# Reshaping a minibinder against GspM

Our target is the type II secretion system protein GspM from Nitrobacteraceae, possibly just one domain of it: MEGATITIAGAALLQRASAAVTKFGGNVLSSQVDLQGSQKKAGFVTIIVSFEIPQTGLQQLLYDIEAGMPLLFVDQLIVQTPAGFGAPGEGKLRILLTISGQWRGAK

Our starting design is a minibinder of 71 residues: PIRYVFRYDFFEVEVVNEGERPDVEQIILILRVIQSILRFLLRIVEDEEDREEIEDDLAFVERQLEVFERQ

Here is the predicted structure of the unmutated complex.
Amino acid sequence: MEGATITIAGAALLQRASAAVTKFGGNVLSSQVDLQGSQKKAGFVTIIVSFEIPQTGLQQLLYDIEAGMPLLFVDQLIVQTPAGFGAPGEGKLRILLTISGQWRGAK
Amino acid sequence: PIRYVFRYDFFEVEVVNEGERPDVEQIILILRVIQSILRFLLRIVEDEEDREEIEDDLAFVERQLEVFERQ
């Protein structure tokens, strides 16, 4: 039961996070449901998204995630700033974002 | 490489630049990224003790930004 619930909730959260990344000028490098983190507490789903995004896009992304899902928990955020300026990637940030949502059916 | 790590009971934030010689502009970018993250955390974190820790870290970051932006 938890596996099926985690898969459904995880897919929805991943789609939402990916859409937000793209909306603010980023591109998703990888995304997945983190079963190890999700097993930590029943009723929670944890996802891991790796992406690139401009600095201004990150601020917008974080506010968008907060506004749309107030039961969201940020577990880990790792940001790599560009090694140097002038790269073809426009100095985009590389992000590893781990977030959890409390997912309780009829409640 | 420059690495800032902020660890709280419920989550961890790490901002890193792996460049060999980060200049002042890269340091400012790092600090602005951290500032944005801490401000976001203050919007979602409810525990008063955690919020105080985040606010202290944010104040430190903002003081560092003032120092570096003068250069």

The site has two parts. A target strand, from Val74 to Gln80, pairs backbone to backbone with the binder's second strand. Beside it, the binder's first helix covers a hydrophobic surface including the target's Leu62, Leu77 and Leu93. The target's Glu66 lies at one end, and a loop beginning at Thr81 at the other.

Every structure and outcome here is computed, and none is measured. Each round alters the best design so far, which we call the template.

## 1. Glu14 to Arg and Leu29 to Tyr

We begin with Glu14 to Arg and Leu29 to Tyr, which together give a poorer predicted binder. In the template, Glu14 pairs with the target strand and rests on its Ile78, while Leu29 meets the target's Gln55 and Pro82. The variant cannot be placed reliably, and we cannot blame either change alone.

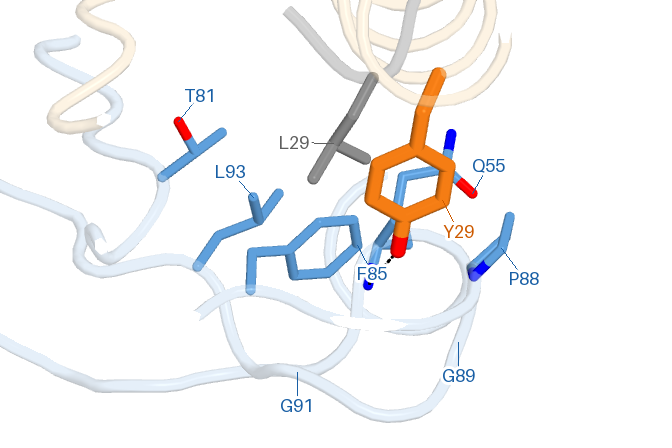
Leu29 to Tyr, with the old side chain gray, the new one orange, and target residues including Gln55, Thr81 and Leu93 blue. Only one of the repeated predictions is pictured each time, with dashes for its possible hydrogen bonds; the text goes by what most predictions agree on, which may be fewer bonds.

## 2. Asn17 to Asp

Changing Asn17 to Asp, on the binder's strand, is expected to hurt. Asparagine hydrogen bonds to the target's Thr81 and the backbone of Pro82. The variant has no dependable pose, but aspartate's side chain cannot donate a hydrogen bond, which may be the trouble.

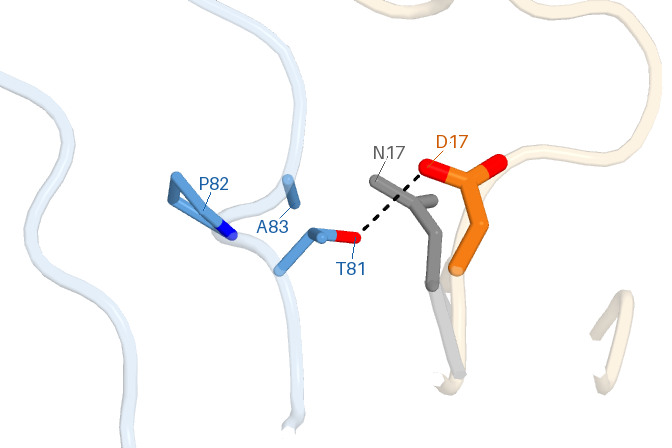
Asn17 to Asp beside the target's Thr81, Pro82 and Ala83.

## 3. Arg43 to Tyr

On the binder's helix, Arg43 to Tyr leaves predicted binding about the same. Arginine lies against the target's Tyr63 and forms a salt bridge with Glu66, whereas tyrosine makes no lasting contact. The bridge apparently contributes little. We keep the template.

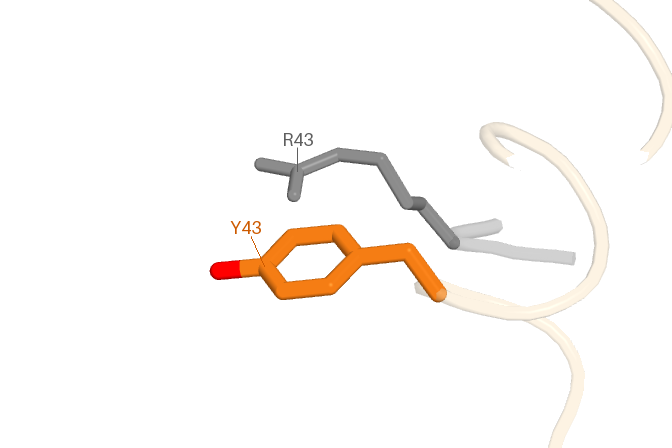
Arg43 to Tyr, with the old binder laid onto the new pose and no target residue near enough to draw.

## 4. Leu41 to Met

With Leu41 to Met, the design is expected to be a much weaker binder. This helix leucine has no consistent target contact, so contacts do not explain why the variant loses a reliable pose. Perhaps leucine supports the binder's own fold.

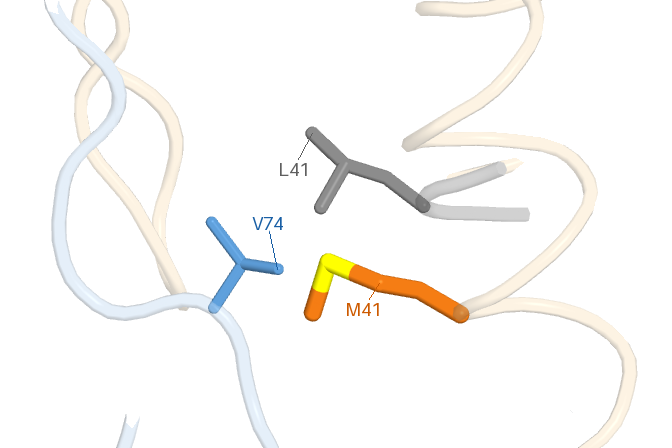
Leu41 to Met, with the target's Val74.

## 5. Glu14 to Ala

Trimming Glu14 to Ala makes no real difference to predicted binding, so the template stays. Alanine keeps the backbone hydrogen bonds to the target's Leu77 and Val79 and still touches Ile78. The pairing seems not to need glutamate's charge.

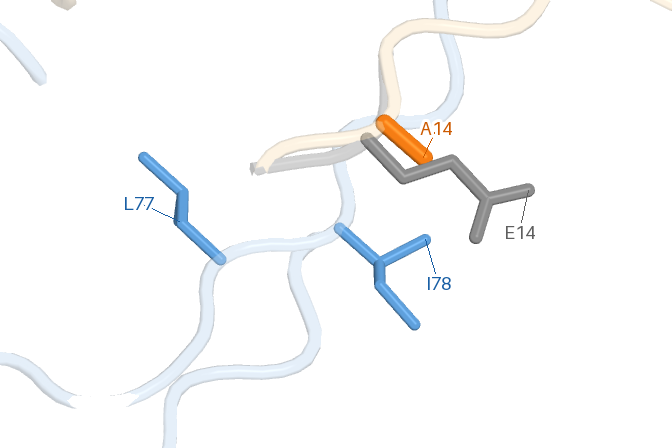
Glu14 to Ala next to the target's Leu77 and Ile78.

## 6. Phe40 to Trp

Phe40 to Trp gives a better predicted binder and becomes our template. From the helix, phenylalanine contacts the target's Leu62, Glu66 and Val74. Tryptophan keeps Leu62 and Val74, trades Glu66 for Tyr63, and hydrogen bonds to the backbone of Leu62. Its broader ring, carrying an NH donor, probably suits a hydrophobic patch with an available carbonyl.

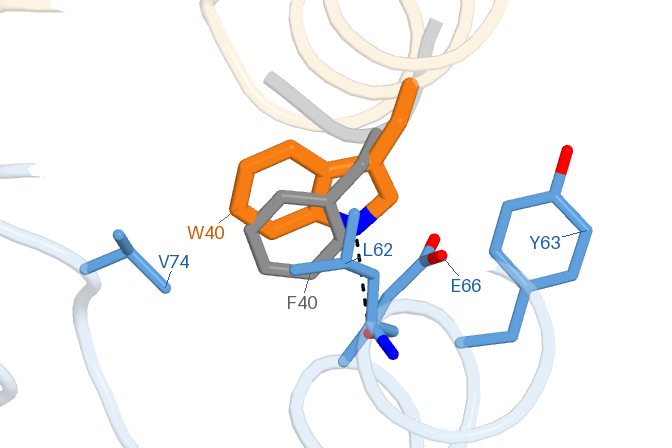
Phe40 to Trp among the target's Leu62, Tyr63, Glu66 and Val74.

## 7. Ser36 to Met

One helical turn away, Ser36 to Met is expected to help, and we carry it forward. Serine hydrogen bonds to the target's Gln59. Methionine gives up that bond but lies across Leu58, Gln59 and Leu62. Covering those leucines is plausibly worth more than one small polar contact.

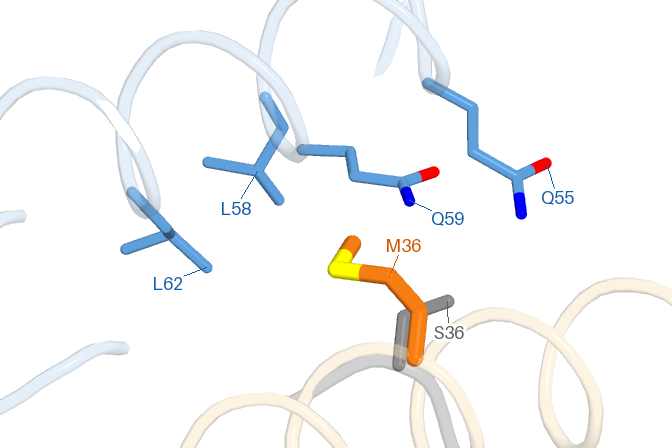
Ser36 to Met facing the target's Gln55, Leu58, Gln59 and Leu62.

## 8. Phe11 to Tyr and Leu29 to Phe

Combine Phe11 to Tyr with Leu29 to Phe, and the design is predicted to bind more weakly. Phe11 touches the target strand from Val74 through Leu77, while tyrosine retains only Val74. Phe29 adds the target's Gln55, Pro82 and Leu93 to leucine's contact with Thr81, but the binder's Val33 loses the target's Val79. Lost packing along the strand may outweigh the gains, though neither change is tested alone.

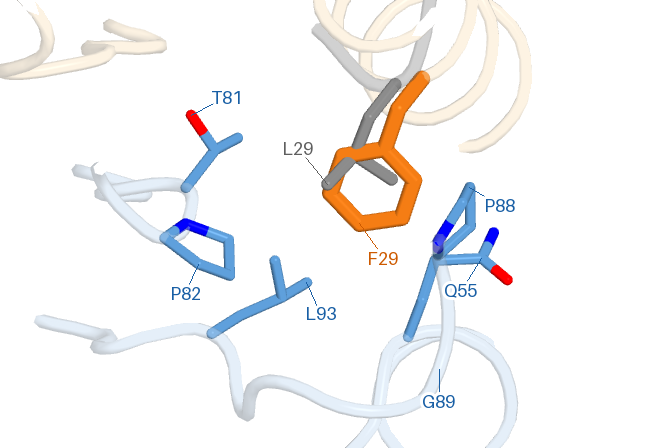
Leu29 to Phe near the target's Gln55, Thr81, Pro82 and Leu93.

## 9. Leu29 to Tyr

By itself, Leu29 to Tyr is predicted to bind about as well as the template, which we retain. The ring keeps the target's Thr81 and adds Gln55 and Leu93, yet the binder's Val33 loses both Val79 and Leu93. A larger residue here seems to gain contacts at its neighbor's expense.

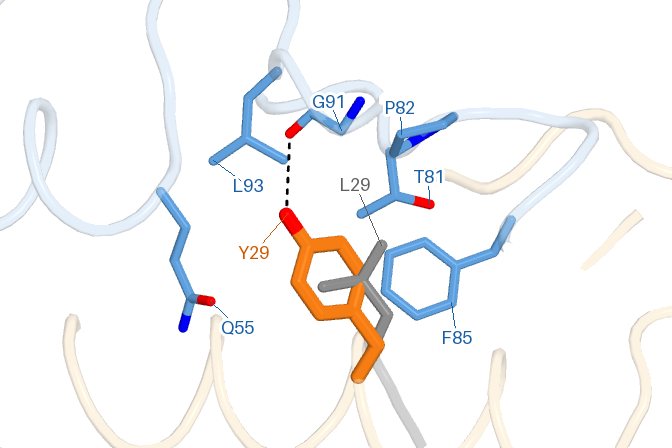
Leu29 to Tyr with the target's Gln55, Thr81, Pro82 and Leu93.

## 10. Ile37 to Met

Ile37 to Met, in the helix, yields a far poorer predicted binder. Isoleucine sits on the target's Leu77, and methionine reaches Val79 too. However, the binder's Val13 and Val15 lose those same two residues, and its Gln26 loses a hydrogen bond to the target's Pro82. The longer chain may disturb how helix and strand share this surface.

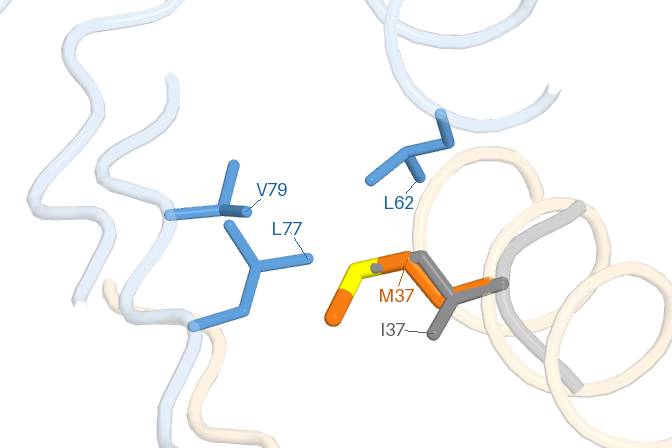
Ile37 to Met over the target's Leu62, Leu77 and Val79.

## 11. Ile37 to Trp

Changing Ile37 to Trp is expected to hurt badly. Where isoleucine fits against the target's Leu77, tryptophan leaves us without a trustworthy pose. Both replacements suggest a tight space suited to a compact, branched side chain.

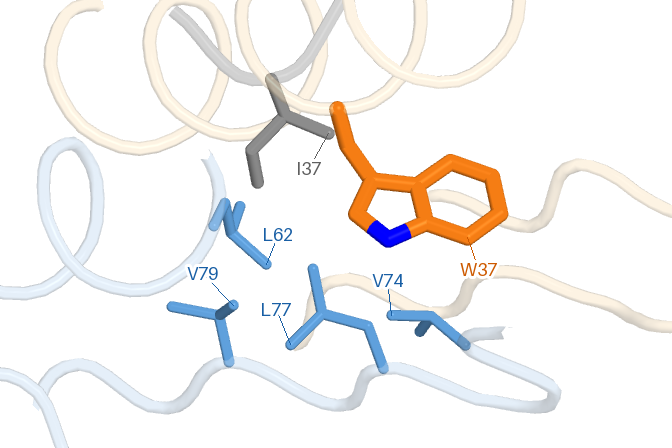
Ile37 to Trp with the target's Leu62, Val74, Leu77 and Val79.

## 12. Trp40 to His

With Trp40 to His, we expect a weaker binder. Histidine touches the target's Leu62 and Glu66, but gives up Tyr63, Val74 and the hydrogen bond to Leu62, while contacts also shift around the target's loop. A smaller, more polar ring probably covers this patch too poorly.

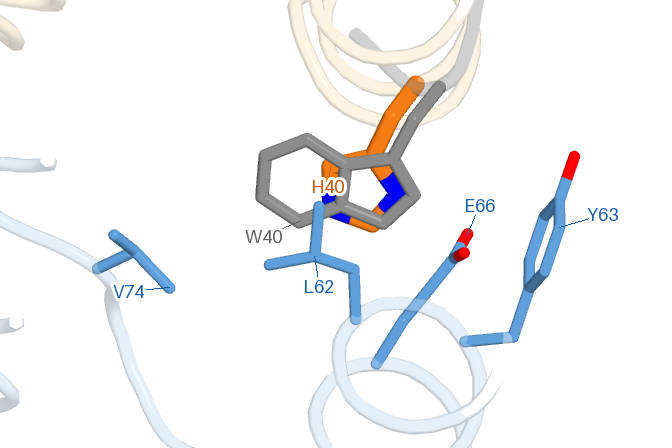
Trp40 to His among the target's Leu62, Tyr63, Glu66 and Val74.

## 13. Val13 to Tyr

Back on the strand, Val13 to Tyr is predicted to be roughly neutral and is not kept. Both residues contact the target's Leu77. The binder gains contacts through Glu18 and Arg32, but loses some through Phe11, Glu12 and Val15, and these shifts may cancel.

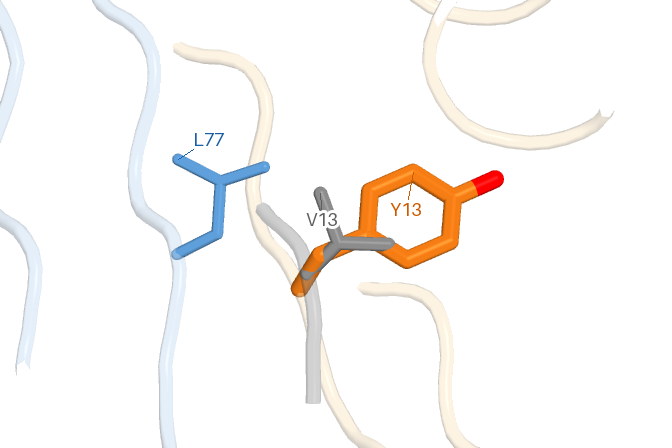
Val13 to Tyr against the target's Leu77.

## 14. Gln26 to Glu

After Gln26 to Glu, the design is predicted to bind more tightly, and it becomes the template. From the helix, glutamine hydrogen bonds to the target's backbone at Pro82 and Ala83, while glutamate bonds at Gly84 instead. A carboxylate is a good acceptor for a backbone NH, which may explain the gain.

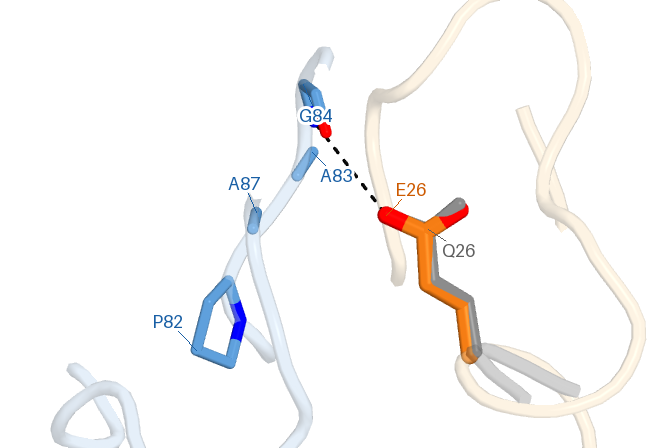
Gln26 to Glu beside the target's Pro82, Ala83, Gly84 and Ala87.

## 15. Asn17 to Pro

Asn17 to Pro makes a much poorer predicted binder. Asparagine's hydrogen bonds to the target's Thr81 and Pro82 vanish, and proline only grazes Gln80 and Thr81. The binder's Glu18 picks up loop contacts, but its Glu12 loses a backbone bond to the target's Asp75. Like aspartate, proline lacks a side-chain donor, and its ring may also distort the strand.

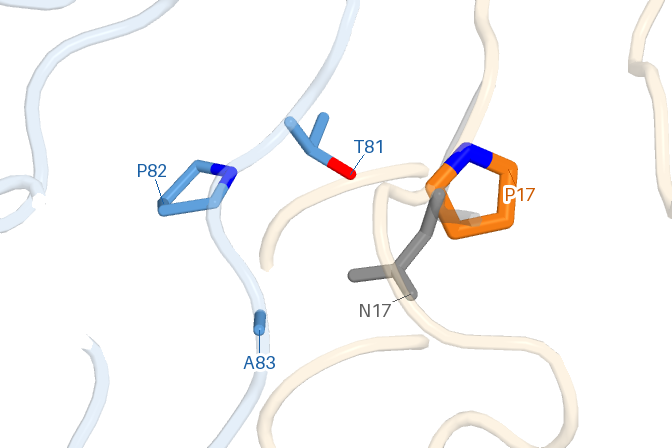
Asn17 to Pro beside the target's Thr81, Pro82 and Ala83.

## 16. Phe10 to Tyr and Glu18 to Asp

Two loop changes, Phe10 to Tyr and Glu18 to Asp, leave predicted binding essentially level, so the template stands. Either ring at position 10 merely brushes the target. Asp18 turns a glancing contact with the target's Gln80 into a hydrogen bond, but the binder's Phe11 and Ile37 lose the target's Leu77, possibly offsetting it.

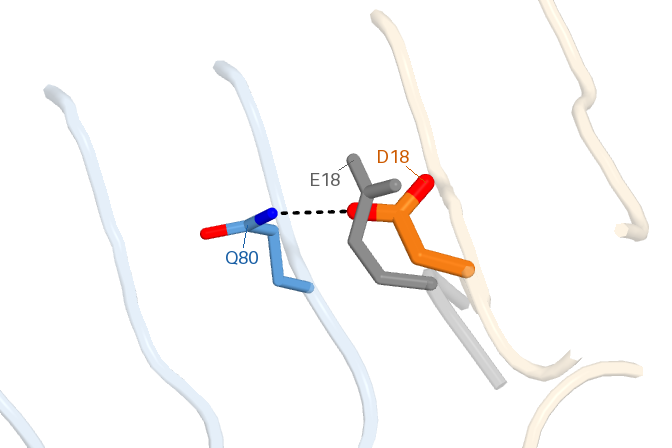
Glu18 to Asp near the target's Gln80.

## 17. Val13 to Leu and Glu14 to Ile

Together, Val13 to Leu and Glu14 to Ile are expected to help, and we keep both. These strand positions still contact the target's Leu77 and Ile78, respectively, with backbone pairing intact. Elsewhere, the binder's Glu12 gains a hydrogen bond to Gln76 and its Leu29 reaches Pro88, while its Arg43 loses packing against Glu66. Fuller hydrophobic coverage of the strand is a plausible reason, but we cannot credit either change separately.

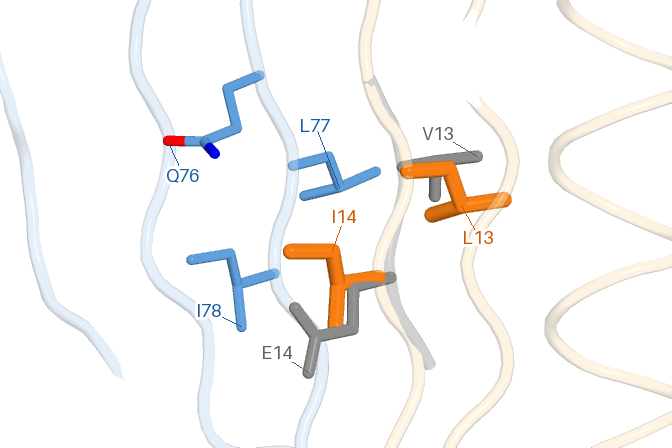
Val13 to Leu and Glu14 to Ile along the target's Gln76, Leu77 and Ile78.

## What this target wants

The best design comes from round 17 and carries Leu13, Ile14, Glu26, Met36 and Trp40: PIRYVFRYDFFELIVVNEGERPDVEEIILILRVIQMILRWLLRIVEDEEDREEIEDDLAFVERQLEVFERQ

It is a far better predicted binder than the start, and its interface is modelled with confidence.

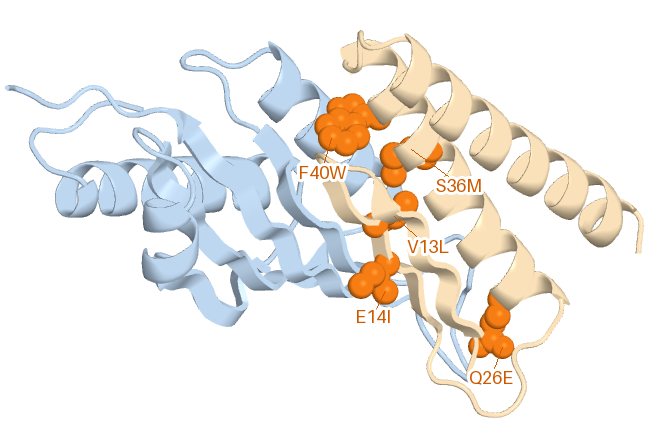
The final complex, with the target pale blue, the binder pale orange, and side chains that differ from the start as orange spheres.

The predictions favor a binder strand whose positions 12, 14 and 16 pair with the target's backbone, with hydrophobic support from Phe11, Leu13, Ile14 and Val15. At the target's loop, they favor matched hydrogen bonding partners, an amide at binder position 17 and a carboxylate at 26.

On the binder's helix, they favor a long hydrophobic side chain at 36, compact isoleucine at 37, and tryptophan at 40, which offers both packing and a hydrogen bond. The salt bridge from position 43 appears dispensable.

They argue against aspartate or proline at 17, longer or bulkier residues at 37, histidine at 40, and methionine in place of Leu41. Aromatic rings at 13 and 29 bring no predicted gain, apparently because the contacts they add come with losses nearby.